The target is a YCII-related domain-containing protein from Actinomycetes.

Target sequence: MKTYLISLFSPDGPVPPEAELARIMADLEVVNADIRAAGGWVFAGGLAEQASATVVRAGADPLMTDGPFVESREHLGGLSIVQSDDYDVVLDWATRIAKATGLPIEVRPFQDQGRPGQAPTTQ

Starting nanobody, numbered sequentially along the chain: QLQLVESGGGLVQAGGSLRLSCTASGSAKLMGWFRQGPGKEREFVAYINVDKGTTYYADSVKGRFTISRDNAKNTLYLQMNSLKSEDTAVYYCAAQPSERQFWYAVWGKGTRVTVSS

This is the structural model for those sequences.
Amino acid sequence: MKTYLISLFSPDGPVPPEAELARIMADLEVVNADIRAAGGWVFAGGLAEQASATVVRAGADPLMTDGPFVESREHLGGLSIVQSDDYDVVLDWATRIAKATGLPIEVRPFQDQGRPGQAPTTQ
Amino acid sequence: QLQLVESGGGLVQAGGSLRLSCTASGSAKLMGWFRQGPGKEREFVAYINVDKGTTYYADSVKGRFTISRDNAKNTLYLQMNSLKSEDTAVYYCAAQPSERQFWYAVWGKGTRVTVSS
Repeated sequence: MKTYLISLFSPDGPVPPEAELARIMADLEVVNADIRAAGGWVFAGGLAEQASATVVRAGADPLMTDGPFVESREHLGGLSIVQSDDYDVVLDWATRIAKATGLPIEVRPFQDQGRPGQAPTTQ
Repeated sequence: QLQLVESGGGLVQAGGSLRLSCTASGSAKLMGWFRQGPGKEREFVAYINVDKGTTYYADSVKGRFTISRDNAKNTLYLQMNSLKSEDTAVYYCAAQPSERQFWYAVWGKGTRVTVSS
């Protein structure tokens, strides 16, 4: 069983029309419920606006700067952490999230030692 | 942490009325009602922009249901009139803390409405 990061990227610019927001909310809840029913749910959340970020660079002056790490038209807006034995299932979840939101979605596996709730092995 | 608590569900005769309430523990920009009938997917019912007061309704409830909000009590209402058997569902309150984060919503646990013939 592997753990995956599903990242949702938000563009700068206007939000969808308000009527569309209700549809998006309902469609996403269907996907989230299916992830939970499959036992694959670990965590999900939306991030605050990129302007609220702080970048810390050891050895730099200043050490801390406001704003996002990379200025882009698309920035990380939210994420889900999920688990599955089947990568195609994870891709299906991500595809449904992409269709619901109209936003770019990135799926990336965690490294093999990412087991929640276990102490890391020393070695 | 924003939490939503629904109330006001119950058993009602067809043609009757009910008023649902949803109290929020924090700020939201967009709030709405959704429902899930037996064997169905969750569907949109009504939505309100908290700041603008703009309202949106599903076609199946237009003219029968009214969404409203008491800003002082941080409470969302759904007035349901002329109820039909197809309105039988668990009704969920939902909120989005920010319009920018439209992919993130908080849900209540729901309140059951049963419309008998």

All structures and outcomes here were predicted by computation, and none was measured experimentally.

## Variant 1: position 103

Histidine in place of the binder's Trp103 was predicted to be deleterious. Tryptophan had rested against target Leu8, Ser10, Gly77 and Leu103 and hydrogen-bonded to the Gly77 backbone. The variant could not be placed reliably, perhaps because a smaller, more polar ring filled this site poorly.

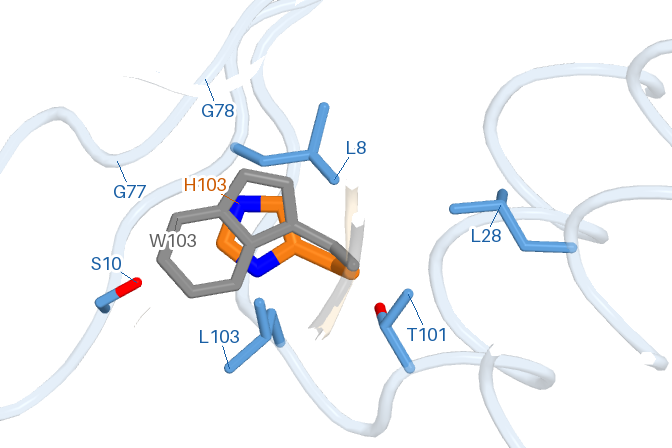
Histidine in place of Trp103 near target Leu8, Gly77 and Leu103, with the old side chain gray, the new orange and target residues blue. Dashes in these pictures mark polar contacts in a single prediction; the discussion ignores those that don't recur across predictions.

## Variant 2: positions 99 and 102

Threonine in place of Glu99, with serine in place of Phe102, was inferior to the start by the score. Glutamate had touched target Val15 near the like-charged Glu18, while phenylalanine lay among target Pro16, Leu21, Ile24, Thr101 and Leu103. No dependable pose emerged. Lost hydrophobic packing was a plausible cause, though the swaps were not separated.

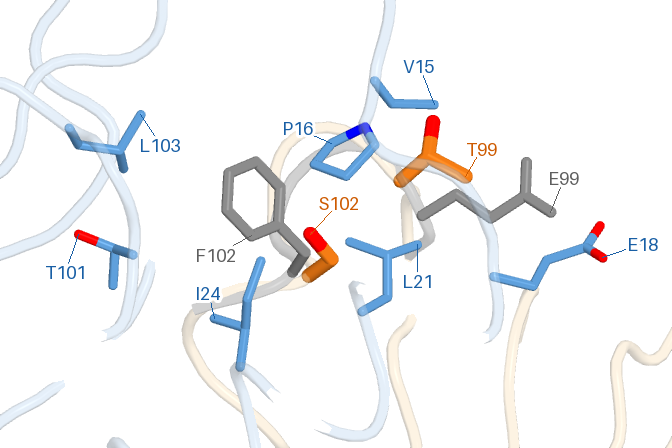
Threonine and serine in place of Glu99 and Phe102, near target Val15, Ile24 and Leu103.

## Variant 3: position 103

With methionine in place of Trp103, the modelled interaction got weaker, and the binder's placement became uncertain. Hydrophobicity alone seemed insufficient beside target Leu8 and Leu103: methionine lacks both the broad ring and a hydrogen-bond donor for target Gly77.

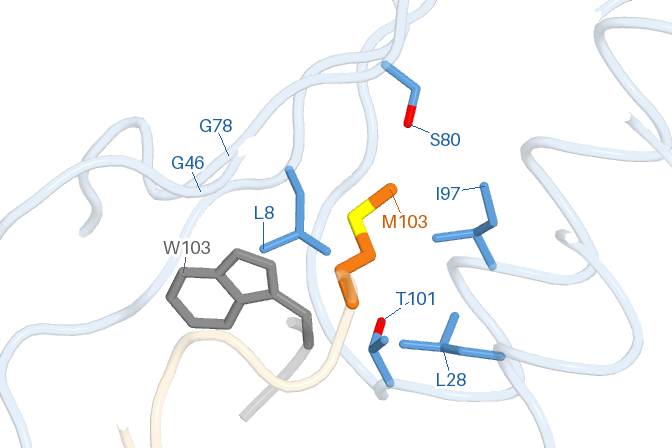
Methionine in place of Trp103, near target Leu8, Leu28 and Gly78.

## Variant 4: positions 30 and 100

Histidine in place of Leu30, plus tryptophan in place of Arg100, was predicted to diminish binding greatly. Leucine had contacted target Leu21. Arginine had touched target Val15, bonded to the Gly13 backbone and formed a salt bridge with Glu49. The variant had no reliable pose, and neither swap could be blamed individually.

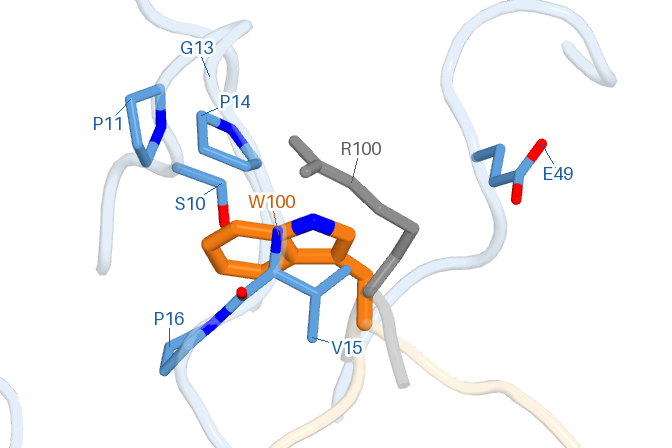
Tryptophan in place of Arg100, near target Gly13, Val15 and Glu49.

## Variant 5: position 103

Isoleucine in place of Trp103 was inferior by the score. Its contacts could not be established, but a short, branched chain probably could not span target Leu8, Ser10 and Leu103, and it offered no hydrogen bond to Gly77.

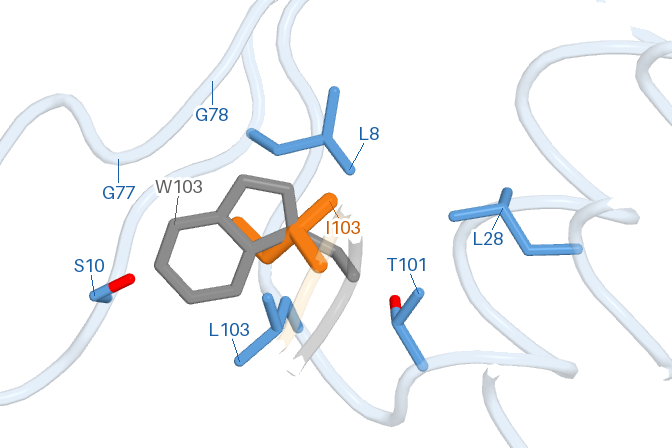
Isoleucine in place of Trp103, near target Leu8, Ser10 and Gly77.

## Variant 6: position 98

Histidine in place of Ser98 was predicted to be deleterious. Serine had only grazed target Glu49, and the variant gave no trustworthy pose, so the contacts left this result unexplained.

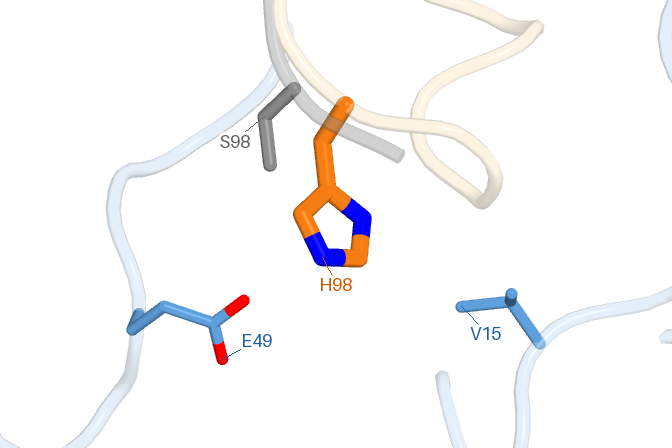
Histidine in place of Ser98, overlaid on the earlier pose near target Val15 and Glu49.

## Variant 7: position 100

Aspartate in place of Arg100 weakened the modelled interaction, leaving the start as the running best. The pose was uncertain, but a short acidic side chain might have repelled target Glu49, arginine's salt-bridge partner, and missed the Gly13 backbone.

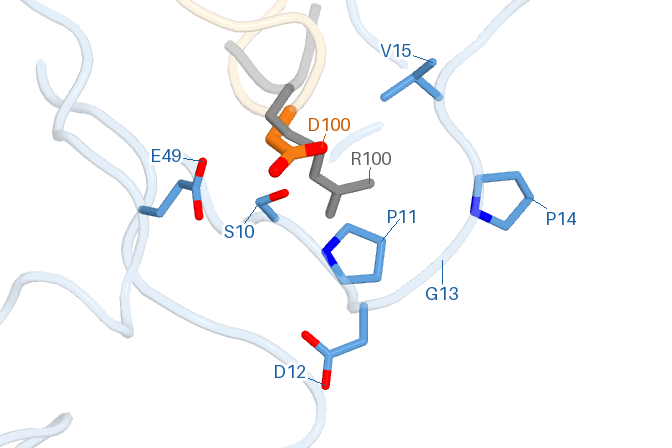
Aspartate in place of Arg100, near target Asp12, Gly13 and Glu49.

## Variant 8: positions 96 and 104

Isoleucine in place of Gln96, with serine in place of Tyr104, was predicted to boost binding, and both entered the running best. Isoleucine kept glutamine's contact with target Met25, offering that nonpolar side chain a nonpolar partner. Serine exchanged tyrosine's packing against target Gly46 for a hydrogen bond to its backbone. Either swap, or both, could have helped.

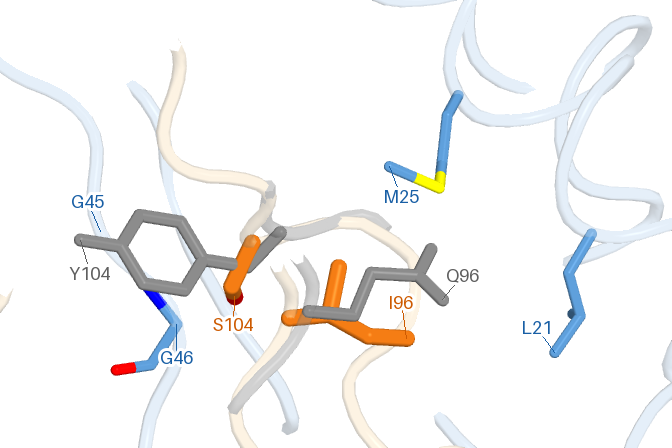
Isoleucine and serine in place of Gln96 and Tyr104, near target Met25 and Gly46.

## Variant 9: position 103

Tyrosine in place of Trp103 was inferior to the new running best by the score. It still met target Leu8 and Leu103 and bonded to the Gly77 backbone, while adding contacts with Gly46 and Gly78 and a hydrogen bond to Ser10. However, binder Trp107 lost its hydrogen bond to target Glu29, suggesting that the different ring seated the binder less well.

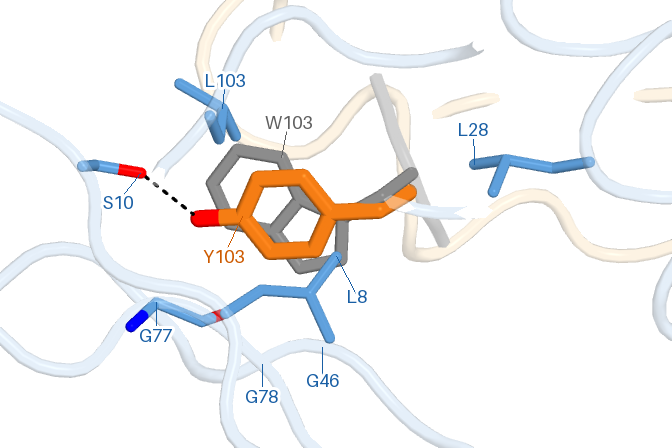
Tyrosine in place of Trp103, near target Leu8, Ser10 and Gly77.

## Variant 10: position 104

The modelled interaction got weaker with lysine in place of Ser104. Lysine leaned against target Gly46 without serine's hydrogen bond, much as tyrosine had. This stretch of backbone apparently suited a small polar partner.

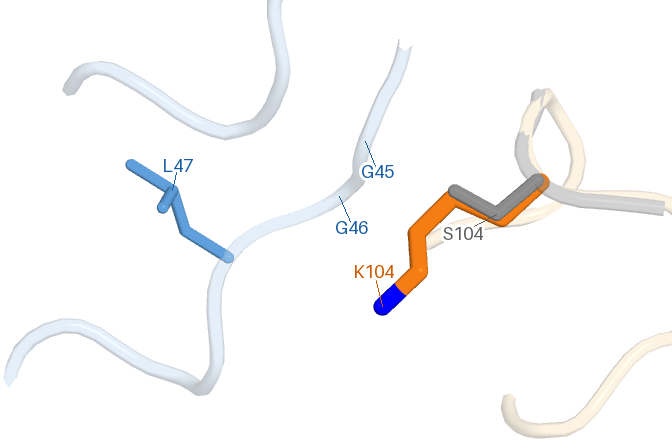
Lysine in place of Ser104, near target Gly45, Gly46 and Leu47.

## Variant 11: position 96

Valine in place of Ile96 was predicted to diminish binding. Both touched target Met25, and binder Glu99 regained contact with target Val15, so the contacts offered no clear explanation. Being one carbon smaller, valine may have fitted less snugly.

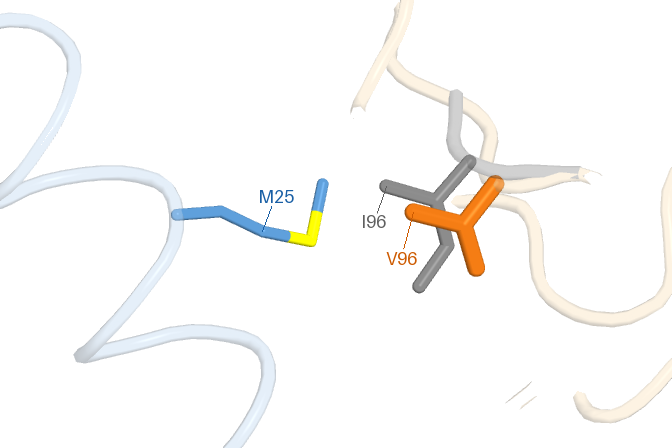
Valine in place of Ile96, beside target Met25.

## Variant 12: positions 99 and 102

Alanine in place of Glu99, with leucine in place of Phe102, was far inferior by the score, and no reliable pose was found. Removing a negative charge near target Glu18 might have helped, but leucine may have covered target Pro16, Leu21, Ile24, Thr101 and Leu103 less well than the aromatic ring. The separate effects remained unknown.

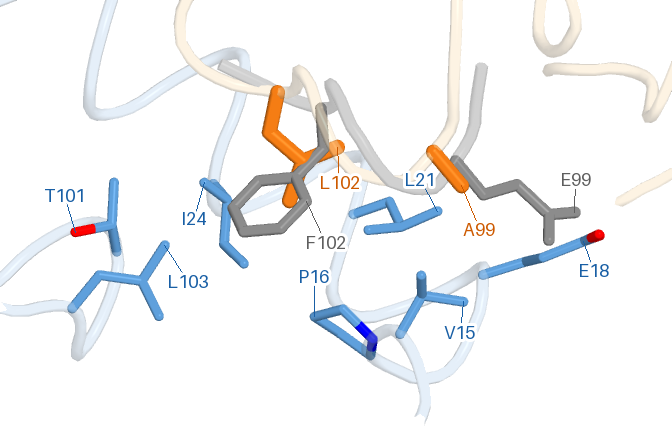
Alanine and leucine in place of Glu99 and Phe102, near target Glu18, Ile24 and Leu103.

## Variant 13: position 29

Tyrosine in place of the binder's Lys29 was predicted to be beneficial and was carried forward. Lysine had made no lasting contact, whereas tyrosine lay against target Glu18 and Leu21 and hydrogen-bonded to Glu18, probably extending the useful interface. Binder Glu99 and Phe102 also picked up contacts with target Val15.

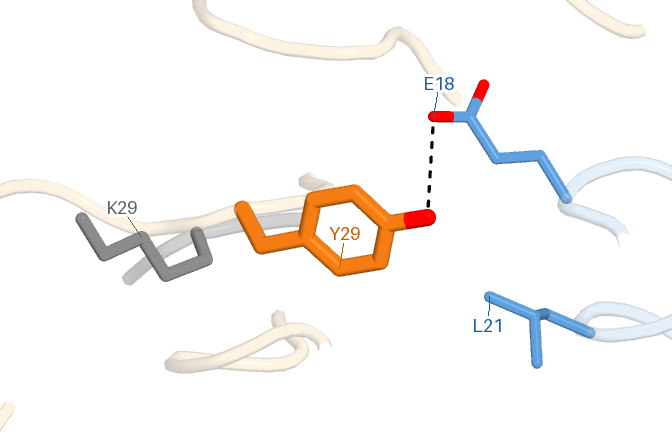
Tyrosine in place of Lys29, near target Glu18 and Leu21.

## Variant 14: position 30

Isoleucine in place of Leu30 was superior by the score and joined the running best. Both isomers contacted target Leu21. Binder Tyr47 gained a hydrogen bond to that residue's backbone, while binder Phe102 lost touch with target Val15 and Leu21. The altered branching may have helped by shifting how neighboring residues settled.

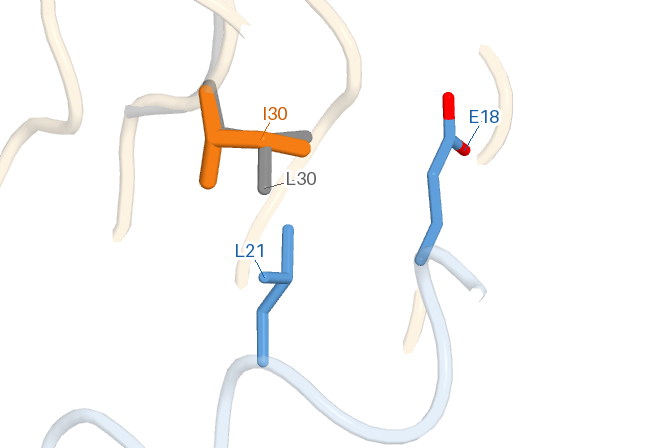
Isoleucine in place of Leu30, near target Glu18 and Leu21.

## Variant 15: position 100

Tyrosine in place of Arg100 made the modelled interaction weaker. The ring contacted target Val15 and Glu49 but lacked arginine's hydrogen bond to the Gly13 backbone, and binder Tyr47 lost its bond to target Leu21. Packing seemingly did not compensate for these polar contacts.

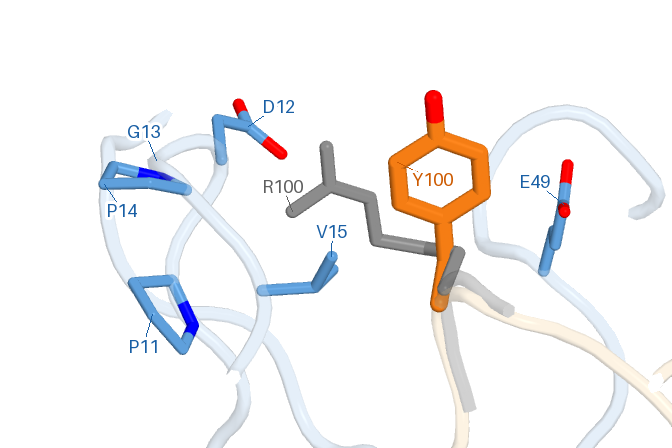
Tyrosine in place of Arg100, near target Gly13, Val15 and Glu49.

## Variant 16: position 102

Glutamine in place of Phe102 was predicted to be strongly deleterious. It touched target Val15, Pro16 and Leu21 but no longer reached Ile24, Thr101 or Leu103. Binder Tyr29 lost contact with target Leu21, although binder Arg100 gained a bond to the target's Asp12 backbone. This single swap suggested that the largely nonpolar patch needed an aromatic ring.

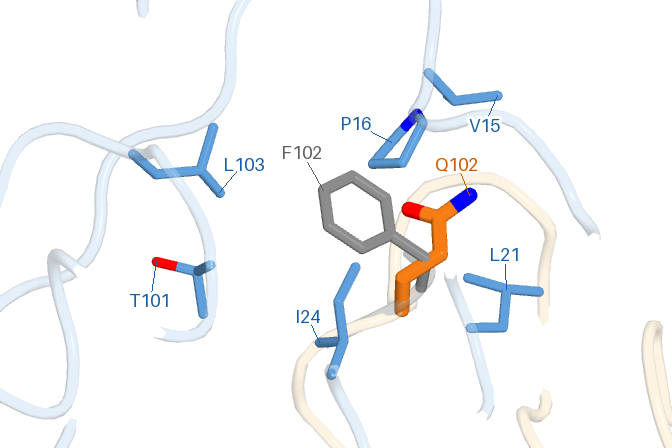
Glutamine in place of Phe102, near target Pro16, Ile24 and Leu103.

## Variant 17: position 29

Histidine in place of Tyr29 was predicted to diminish binding. The smaller ring only brushed target Glu18, giving up tyrosine's hydrogen bond there and its contact with Leu21, probably for lack of reach. Binder Tyr47 also lost its bonds to the backbone of target Leu21 and Ala22.

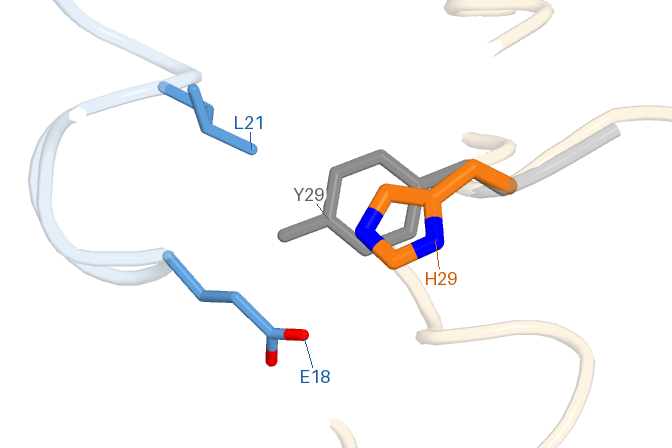
Histidine in place of Tyr29, near target Glu18 and Leu21.

## Variant 18: position 105

With valine in place of Ala105, the modelled interaction got stronger, and the swap was kept. Both residues touched target Met25, but valine's extra methyl groups may have filled the space better. The gain came even though binder Tyr29 lost its hydrogen bond to target Glu18.

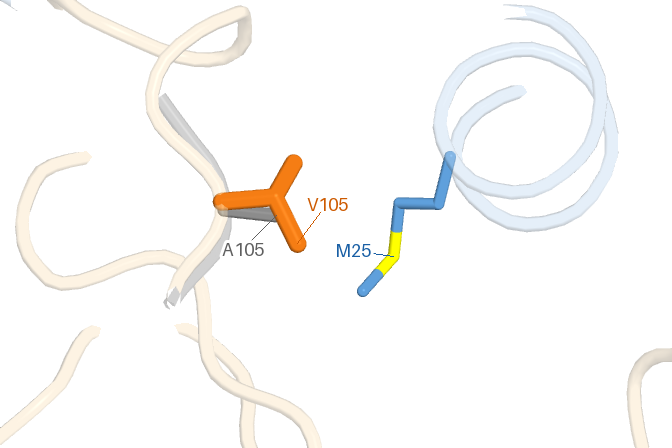
Valine in place of Ala105, beside target Met25.

## The overall best

The best design carried Tyr29, Ile30, Ile96, Ser104 and Val105. It was far superior to the start by the score, and its interface was predicted with confidence.

Final sequence: QLQLVESGGGLVQAGGSLRLSCTASGSAYIMGWFRQGPGKEREFVAYINVDKGTTYYADSVKGRFTISRDNAKNTLYLQMNSLKSEDTAVYYCAAIPSERQFWSVVWGKGTRVTVSS

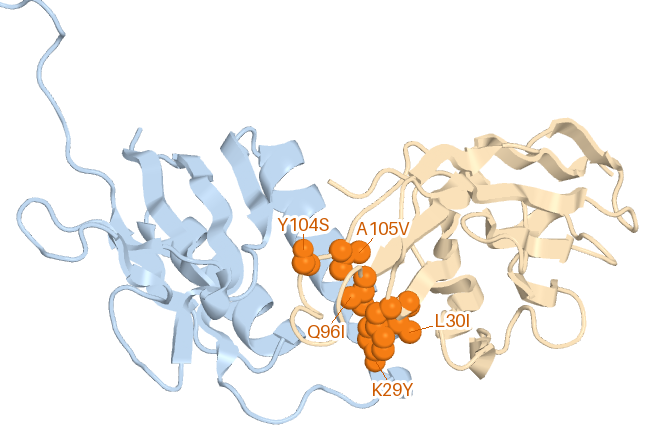
The final complex, with the target pale blue, the binder pale orange and side chains that differ from the start as orange spheres.

## What the predictions favored

The predictions favored two aromatic anchors on the binder: Trp103 against target Leu8, Ser10, Gly77 and Leu103, and Phe102 against target Pro16, Ile24, Thr101 and Leu103. Along the target helix bearing Glu18, Leu21 and Met25, they preferred tyrosine at binder position 29 and branched hydrophobic residues, namely isoleucine at 30 and 96 and valine at 105.

Arginine suited binder position 100, where it bonded to the target's Gly13 backbone. Serine was preferred at 104, although its bond to target Gly46 was not seen in the final model. Binder Tyr47, Asn49 and Tyr56 bonded to target Glu18, and binder Arg42 paired with target Glu29, but none was varied.

The swaps to avoid were smaller or nonaromatic residues at either anchor, aspartate or aromatic residues at 100, histidine at 29 or 98, valine at 96 and lysine at 104.